# Swaps in a minibinder against an Aliidiomarina histidine kinase

A tyrosine flanked by leucine and methionine side chains marked the binding site on the target, a histidine kinase from Aliidiomarina. The site was almost entirely helical, and the sequence used may represent a single domain of the protein.

Target sequence: MSALDTNLLEQYTDMLGIKGLRDSLNMFIELMPEYMQELDSVVHARDEQATRSQAHKMKGACRSLGFSGLAQPMEHIEKNRWTWEEVEQLLESWPNQLSQDIAQATAWLDAR

Starting minibinder, 66 residues: SSNSSSFDEEDKEELIKEAVEFGVSADEARELLNKLIERLGNILDKDELVFIFMQQVKALAREEKQ

Predicted complex (target, then binder):
């Protein structure tokens, strides 16, 4: 699974310019800590419906900006069968993946 | 010929009204929304288009407050 949908990022660049895309990325960066905190909360509460709902929201935000690698674990949590241990393991690795993928998107933008 | 996302006019007008509440002009919001639907409607679903639209609206609103 590739980390970044660069075709989508090119489309944003053509429509919005580099500045427009960077603005969307910055807003996404600001939003993700709140989304992660909510996901942690509903997982600790073992609330399956809220967990799937929060994962759906995070999946959509990730896909909208081309973060394909980040979206895949969220889609799994939203739609598939899993255990709480599996979800907690996914949540342990996701923040590092988020940081790495944001860095890739930023580098892609800086090279434009 | 390709078809855009299935936004109806009521959906668009509600989003444009929300953008105006953030301080973005209705004409600017409409132009942005129509462009996003035209260019990305075959790639993103409706919720994803709404997400990116509102991200851009909020970014534009921040610039106007500076």
């Amino acid at each position: 699974m590739s980390a970044l949908d660069t075709n989508l990022l090119e489309q944003y660049t053509d429509m919005l310019g580099i500045k427009g895309l960077r603005d969307s990325l910055n807003m996404f960066i600001e939003l993700m800590p709140e989304y992660m905190q909510e996901l942690d909360s509903v997982v600790h509460a073992r609330d399956e419906q809220a967990t799937r709902s929060q994962a759906h929201k995070m999946k959509g935000a990730c896909r909208s900006l081309g973060f394909s690698g980040l979206a895949q674990p969220m889609e799994h949590i939203e739609k598939n069968r899993w255990t709480w241990e599996e979800v907690e393991q996914l949540l342990e690795s996701w923040p590092n993946q988020l940081s790495q993928d944001i860095a890739q998107a930023t580098a892609w933008l800086d090279a434009r | 010929s390709s078809n855009s996302s299935s936004f109806d006019e009521e959906d668009k007008e509600e989003l444009i009204k929300e953008a105006v509440e953030f301080g973005v002009s209705a004409d600017e919001a409409r132009e942005l929304l129509n462009k996003l639907i035209e260019r990305l409607g075959n790639i993103l679903d409706k919720d994803e288009l709404v997400f990116i639209f509102m991200q851009q609206v909020k970014a534009l609103a921040r610039e106007e407050k500076q």

Every structure and every effect on binding described here came from computation, with none measured in an experiment.

In the starting model, the binder's second helix lay against target Leu8, Gln11, Tyr12 and Met15. Its third helix ran from target Arg63, past Tyr12 and Met27, to Lys19 and Asp23. Each mutant carried one or more swaps in the binder and was built from, and compared with, the best design so far, called the incumbent.

## Valine in place of Arg39

Taken alone, valine in place of Arg39 was predicted to loosen binding. The arginine, on the second helix, had hydrogen-bonded to target Gln11 and rested against Met15. Valine kept the methionine contact but had no polar group for Gln11, a loss that probably outweighed a new hydrogen bond between binder Asp47 and target His56. The starting design stayed the incumbent.

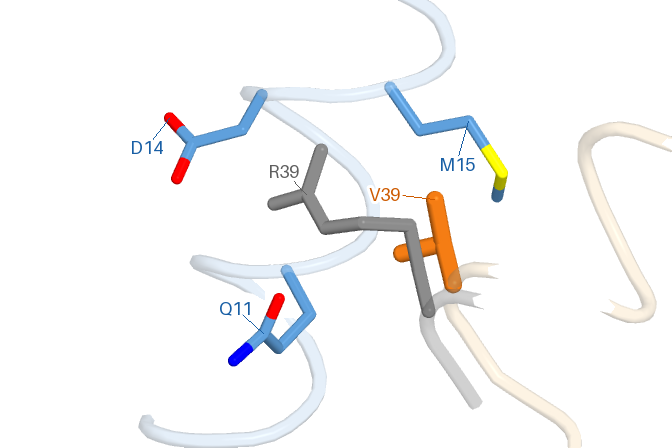
Valine in place of Arg39 near target Gln11, Asp14 and Met15, with the old side chain gray, the new one orange and target residues blue. Here and below, any dashes link polar atoms that lie close in one sampled model; the discussion ignores those that don't recur across predictions.

## Aspartate in place of Glu48, glutamine in place of Ala59

The computed annotation for aspartate in place of Glu48 with glutamine in place of Ala59 was strongly affinity-reducing. On the third helix, Glu48 had touched target Gly60 and formed a salt bridge with Arg63, while Ala59 had sat against target Asp23. The mutant could not be placed reliably on the target, so neither the shorter acid nor the bulkier amide could be singled out. Both were dropped.

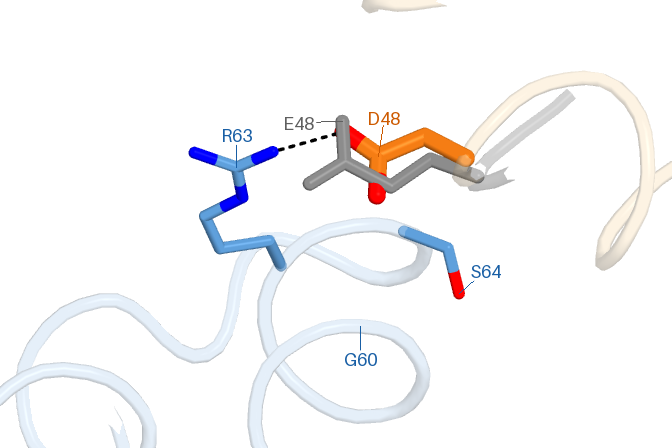
Aspartate in place of Glu48, with target Gly60, Arg63 and Ser64.

## Isoleucine in place of Glu63

With isoleucine in place of Glu63, the complex was predicted to form less readily. Near the end of the third helix, the glutamate had paired with target Lys19, although it also lay near the like charge of Asp23. Isoleucine made no lasting contact. The salt bridge was apparently worth more than relief from that repulsion, and Glu63 stayed.

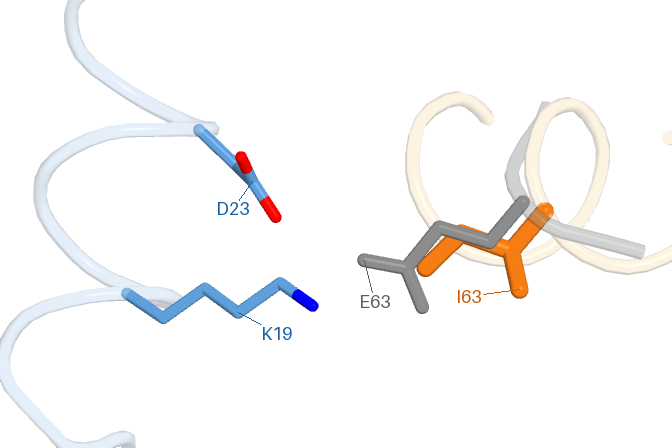
Isoleucine in place of Glu63, with target Lys19 and Asp23.

## Asparagine in place of Ile52, serine in place of Glu63

Modelled binding by the mutant with asparagine in place of Ile52 and serine in place of Glu63 trailed far behind the incumbent's. Ile52 had nestled against target Tyr12 and Leu65, and Glu63 had paired with target Lys19. No dependable arrangement of the complex emerged. A polar amide in a hydrophobic patch and the removal of a charge could both have contributed, and neither swap was kept.

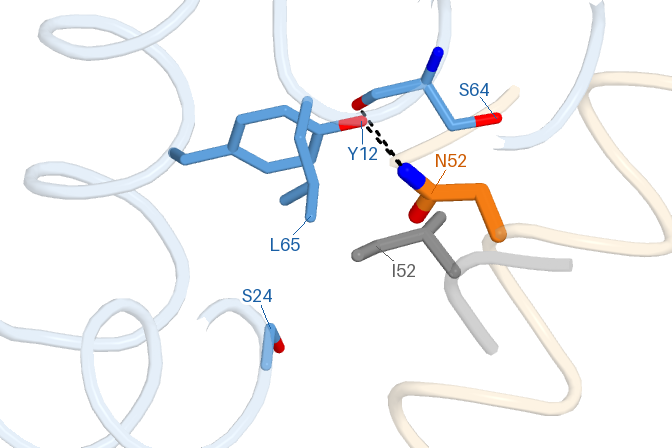
Asparagine in place of Ile52, with target Tyr12, Ser24, Ser64 and Leu65.

## Isoleucine in place of Leu32, glutamate in place of Phe51

In silico, isoleucine in place of Leu32 with glutamate in place of Phe51 sharply lowered the expected affinity. Leu32 had only grazed target Leu16, whereas Phe51 had lain against target Leu31 and Ala61. The mutant's position on the target was uncertain. Putting a charge on that nonpolar surface seemed the likelier cause, though the swaps were not separated. The pair was discarded.

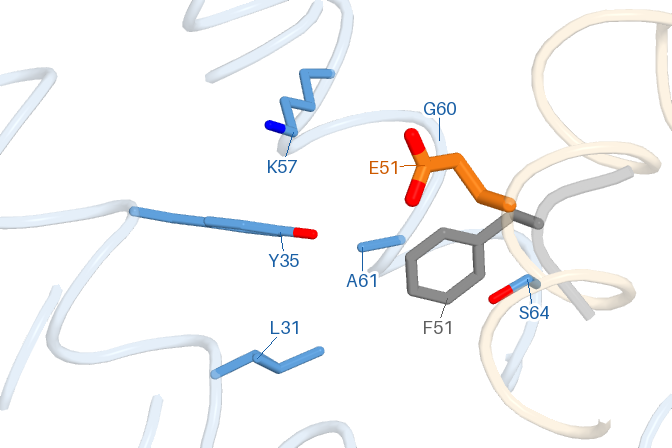
Glutamate in place of Phe51, with target residues including Leu31, Tyr35 and Ala61.

## Phenylalanine in place of Ile52, isoleucine in place of Ala59

With phenylalanine in place of Ile52 and isoleucine in place of Ala59, the target was predicted to be bound better than by the incumbent. Position 52 kept target Tyr12 and traded Leu65 for Leu16. Ile59 reached beyond target Asp23 to Ser24 and Met27.

Some contacts lapsed: binder Leu40 with target Gln11, binder Leu44 with target Ser64, and the hydrogen bond from binder Gln56 to the backbone of target Gly20. The larger hydrophobic side chains plausibly made up for these by filling space along the third helix, although their separate shares were unknown. This mutant became the incumbent.

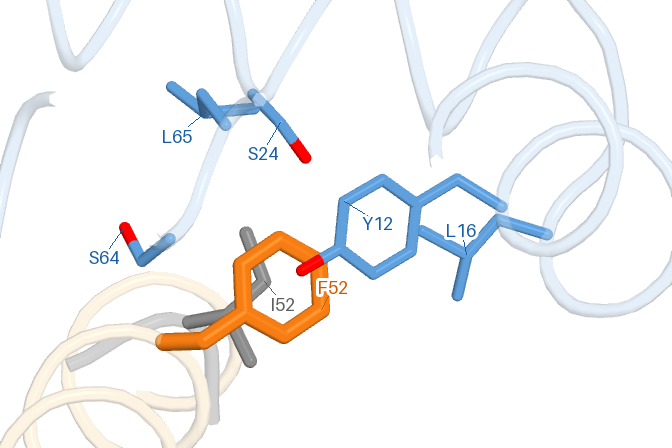
Phenylalanine in place of Ile52, with target Tyr12, Leu16, Ser24, Ser64 and Leu65.

## Glutamate in place of Asp47

On its own, glutamate in place of Asp47 gave a mutant expected to bind about as tightly as the incumbent. Either acid hydrogen-bonded to target His56, suggesting that this spot early in the third helix tolerated the extra length. Binder Leu44 gained target Leu8, and binder Glu48 gained target Ser64 and a salt bridge to Arg63, without evident benefit. Asp47 was retained.

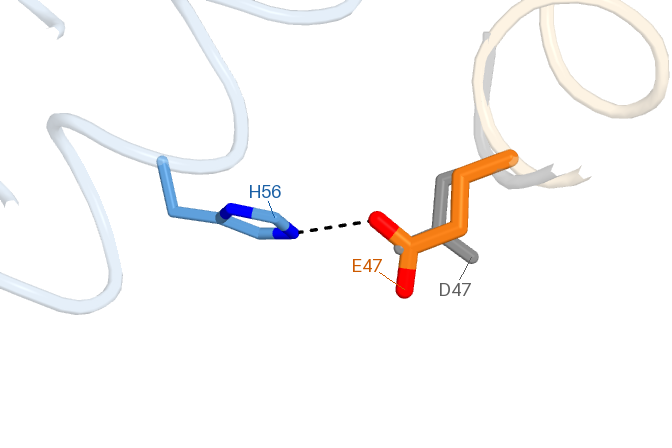
Glutamate in place of Asp47, with target His56.

## Isoleucine in place of Val50

Isoleucine in place of Val50 was annotated as affinity-neutral in the prediction. Although on the third helix, neither side chain held a contact with the target, so the added carbon presumably had little to act on. Binder Ile59 lost touch with target Met27 at no apparent cost. The incumbent was unchanged.

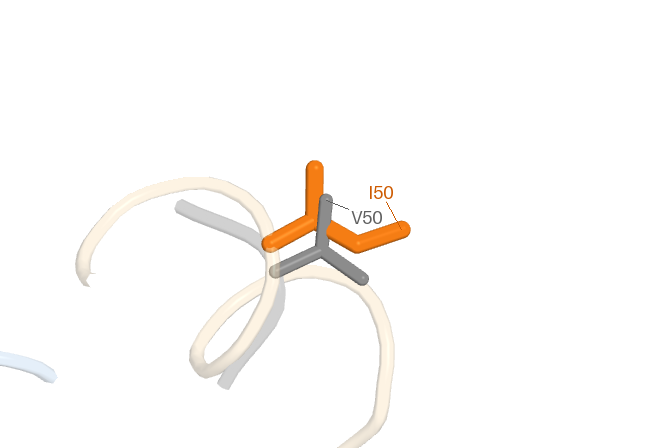
Isoleucine in place of Val50, with no target residue near enough to draw.

## Tyrosine in place of Leu40

Once tyrosine stood in place of Leu40, the modelled complex formed far less readily. From the second helix, leucine had rested on target Tyr12 and Met15. Tyrosine kept those, added Leu8 and Gln11, and hydrogen-bonded to the Gln11 backbone, while binder Glu48 gained a salt bridge to target Arg63. These richer contacts did not explain the result, though the ring may have been too bulky to sit comfortably. The swap was rejected.

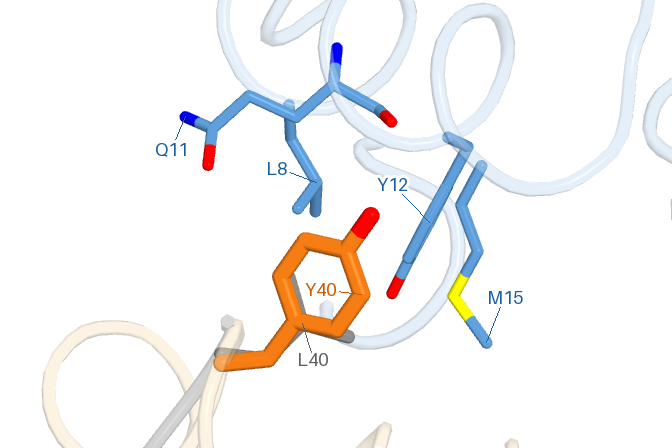
Tyrosine in place of Leu40, with target Leu8, Gln11, Tyr12 and Met15.

## Threonine in place of Ile43, leucine in place of Phe52

Predicted binding with threonine in place of Ile43 and leucine in place of Phe52 fell far short of the incumbent's. Position 43 only brushed target Leu8 and Gln11, with threonine also skimming Arg63. Leu52 held target Tyr12 but lost Leu16. Poorer filling of that hydrophobic patch was a reasonable explanation, though a cost from threonine could not be excluded. Neither swap went forward.

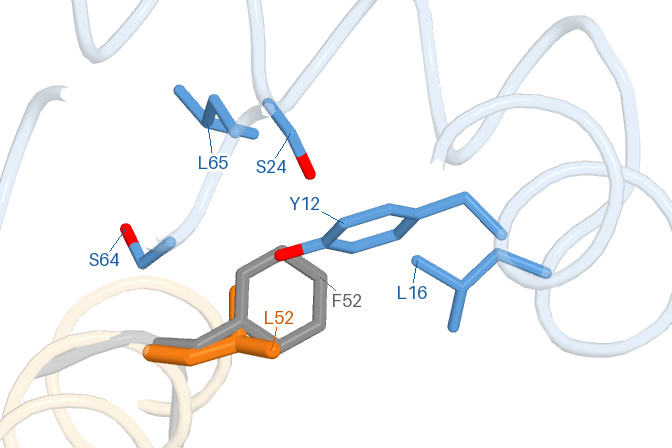
Leucine in place of Phe52, with target Tyr12, Leu16, Ser24, Ser64 and Leu65.

## Asparagine in place of Gln56, lysine in place of Glu63

In silico, asparagine in place of Gln56 with lysine in place of Glu63 greatly reduced the predicted affinity. Gln56, on the third helix, had hydrogen-bonded to target Ser24, which the shorter asparagine scarcely reached. Lys63 reversed the charge pattern, pairing with target Asp23 while lying near the like charge of Lys19. Since one salt bridge replaced another, the lost hydrogen bond seemed the more probable cause. The incumbent stood.

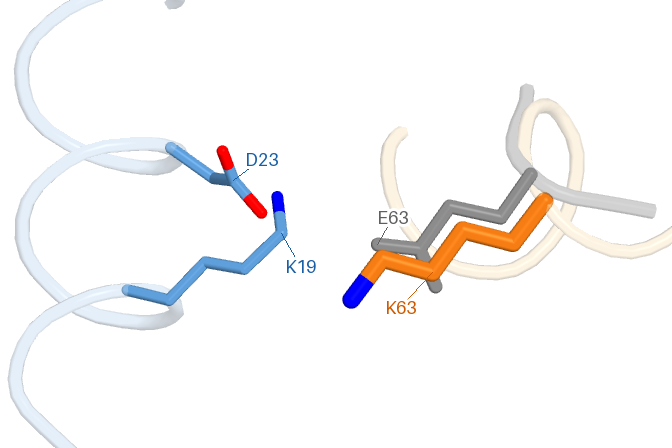
Lysine in place of Glu63, with target Lys19 and Asp23.

## Methionine in place of Arg39

With methionine in place of Arg39, the target was expected to be bound less well than by the incumbent. In this background arginine had simply leaned on target Met15, and methionine also covered Gln11 and Tyr12. However, binder Leu40 shifted from target Tyr12 and Met15 to Leu8, and target Arg63 exchanged its packing against binder Glu48 for contacts with binder Ile43. The rearrangement or the missing charge may have been responsible, and the swap was dropped.

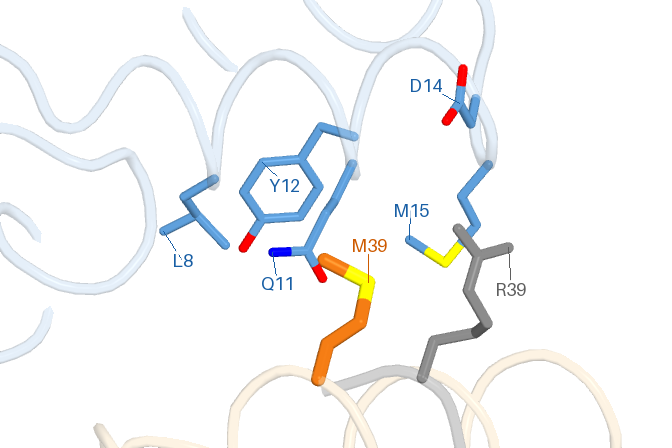
Methionine in place of Arg39, with target Leu8, Gln11, Tyr12, Asp14 and Met15.

## Alanine in place of Arg39

Taken alone, alanine in place of Arg39 gave a mutant predicted to bind less tightly than the incumbent. Alanine still touched target Met15, and binder Glu48 gained a salt bridge to target Arg63, so the contacts offered no clear reason. Valine, methionine and alanine had all removed a long, positive side chain near target Gln11 and Asp14, which suggested a shared cause. Arg39 stayed.

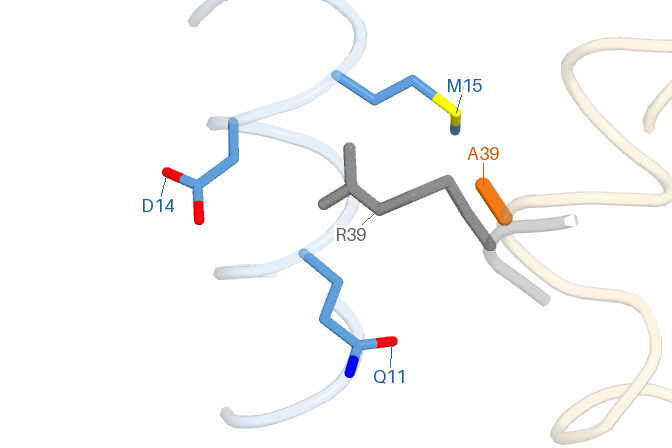
Alanine in place of Arg39, with target Gln11, Asp14 and Met15.

## Valine in place of Leu40

The computed annotation for valine in place of Leu40 was affinity-enhancing. Valine kept target Tyr12, gave up Met15, and met Leu8 and Gln11. Binder Ile43 and Leu44 also settled onto target Leu8, and Leu44 regained target Ser64. A smaller side chain probably let the end of the second helix and the following loop sit closer, a reading consistent with the tyrosine result. This mutant became the incumbent, carrying Val40, Phe52 and Ile59.

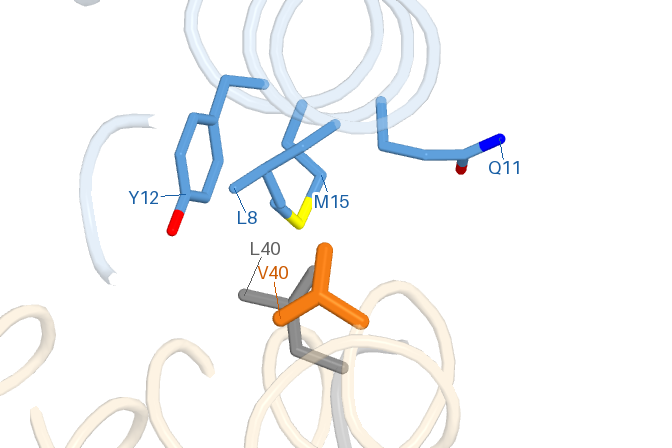
Valine in place of Leu40, with target Leu8, Gln11, Tyr12 and Met15.

## Serine in place of Glu31

With serine in place of Glu31, the complex was predicted to form about as readily as before. Neither residue at this second-helix position engaged the target consistently, which probably made the charge dispensable for the interface. The swap was not carried forward.

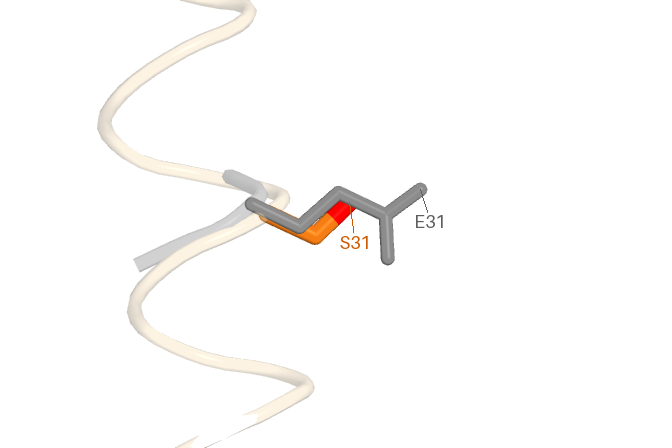
Serine in place of Glu31, with no target residue close enough to show.

## Phenylalanine in place of Val40, aspartate in place of Glu48

Computed binding with phenylalanine in place of Val40 and aspartate in place of Glu48 trailed that of the incumbent. Phe40 added target Met15, but binder Arg39, Ile43 and Leu44 lost target Met15, Leu8 and Ser64, respectively. Asp48 no longer reached target Gly60, although it and binder Asp45 formed salt bridges with target Arg63. Bulk at position 40 may have displaced its neighbours, but the shorter acid could also have contributed. Both swaps were set aside.

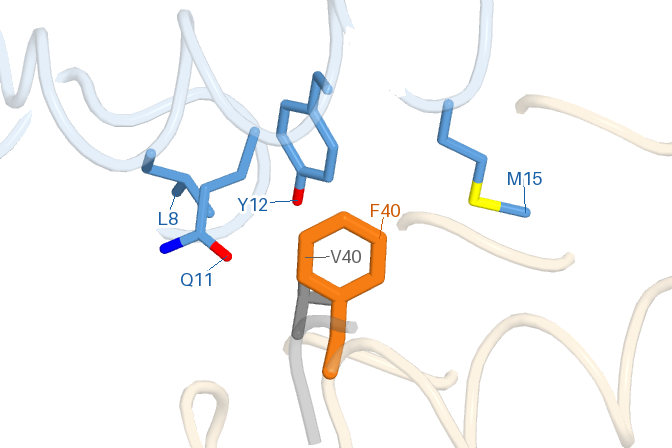
Phenylalanine in place of Val40, with target Leu8, Gln11, Tyr12 and Met15.

## Leucine in place of Phe52, serine in place of Gln55

In silico, leucine in place of Phe52 with serine in place of Gln55 cut the expected affinity steeply. In this incumbent Phe52 had spanned target Tyr12, Leu16, Ser24, Ser64 and Leu65, of which leucine retained only Tyr12. Ser55 hardly reached target Met27, where glutamine had rested. Binder Arg39 also lost its polar links to target Gln11 and Asp14, though hydrogen bonds appeared elsewhere. The result again hinted that the ring mattered, without isolating it, and the incumbent remained.

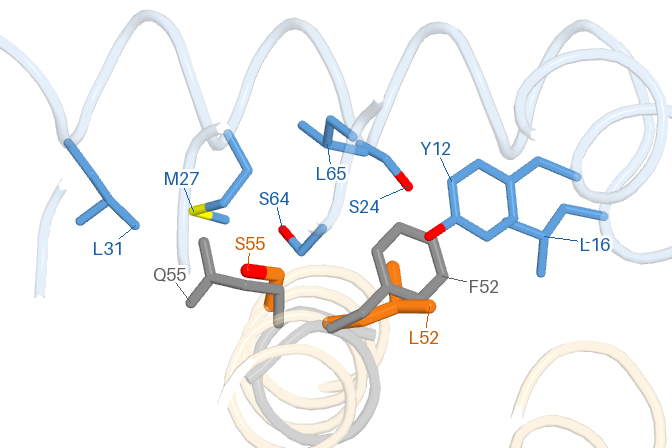
Leucine in place of Phe52 and serine in place of Gln55, with target residues including Tyr12, Leu16, Met27 and Leu65.

## Glycine in place of Ser6, lysine in place of Glu63

With glycine in place of Ser6 and lysine in place of Glu63, the target was predicted to be bound about as well as by the incumbent. Position 6, in a loop, had no persistent target contact either way. Lys63 again exchanged a salt bridge with target Lys19 for one with Asp23. This apparent tolerance strengthened the suspicion that shortening binder Gln56 had driven the earlier loss, although the backgrounds differed. Neither swap was adopted.

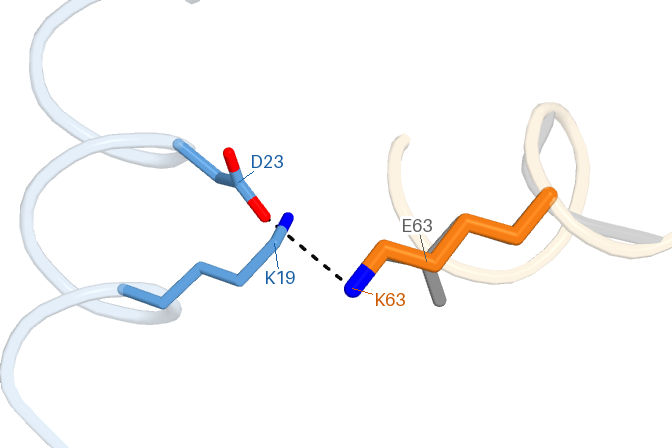
Lysine in place of Glu63, beside target Lys19 and Asp23.

## The final design and what the target wanted

The best design overall carried valine in place of Leu40, phenylalanine in place of Ile52 and isoleucine in place of Ala59. Its interface was modelled with confidence, and its predicted binding was far better than the starting design's.

Final sequence: SSNSSSFDEEDKEELIKEAVEFGVSADEARELLNKLIERVGNILDKDELVFFFMQQVKILAREEKQ

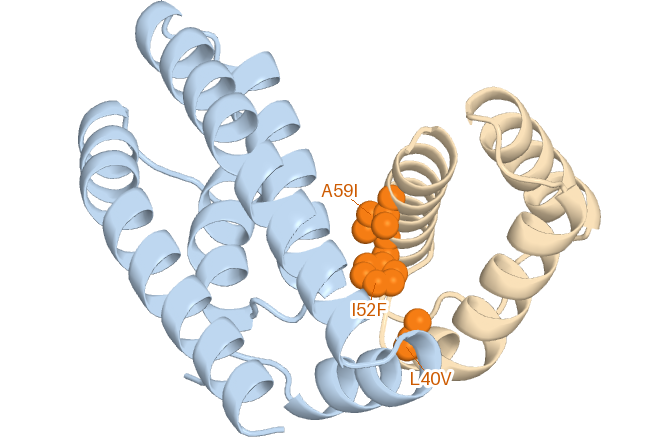
The whole final complex, with the target pale blue, the binder pale orange and side chains that differ from the start as orange spheres.

The predictions favored a hydrophobic face on the binder's third helix: Phe51 against target Leu31 and Ala61, an aromatic ring at 52 among target Tyr12, Leu16 and Leu65, and isoleucine at 59 beside target Asp23 and Met27. The evidence for these came from paired swaps. On the second helix, single swaps supported a compact valine at 40 and an arginine at 39, which in the final model hydrogen-bonded to target Gln11, paired with Asp14 and lay on Met15.

Around that core, the favored design kept long polar side chains: Glu48 by target Arg63, Gln55 on target Met27, Gln56 reaching target Ser24, and the untested Arg62 paired with target Glu30. Position 63 appeared to accept either charge. The predictions argued against an uncharged residue at 39, an aromatic ring at 40 and a hydrophobic residue at 63. More tentatively, they also disfavored a charge at 51, a smaller or polar residue at 52, and shorter side chains at 48, 55 and 56.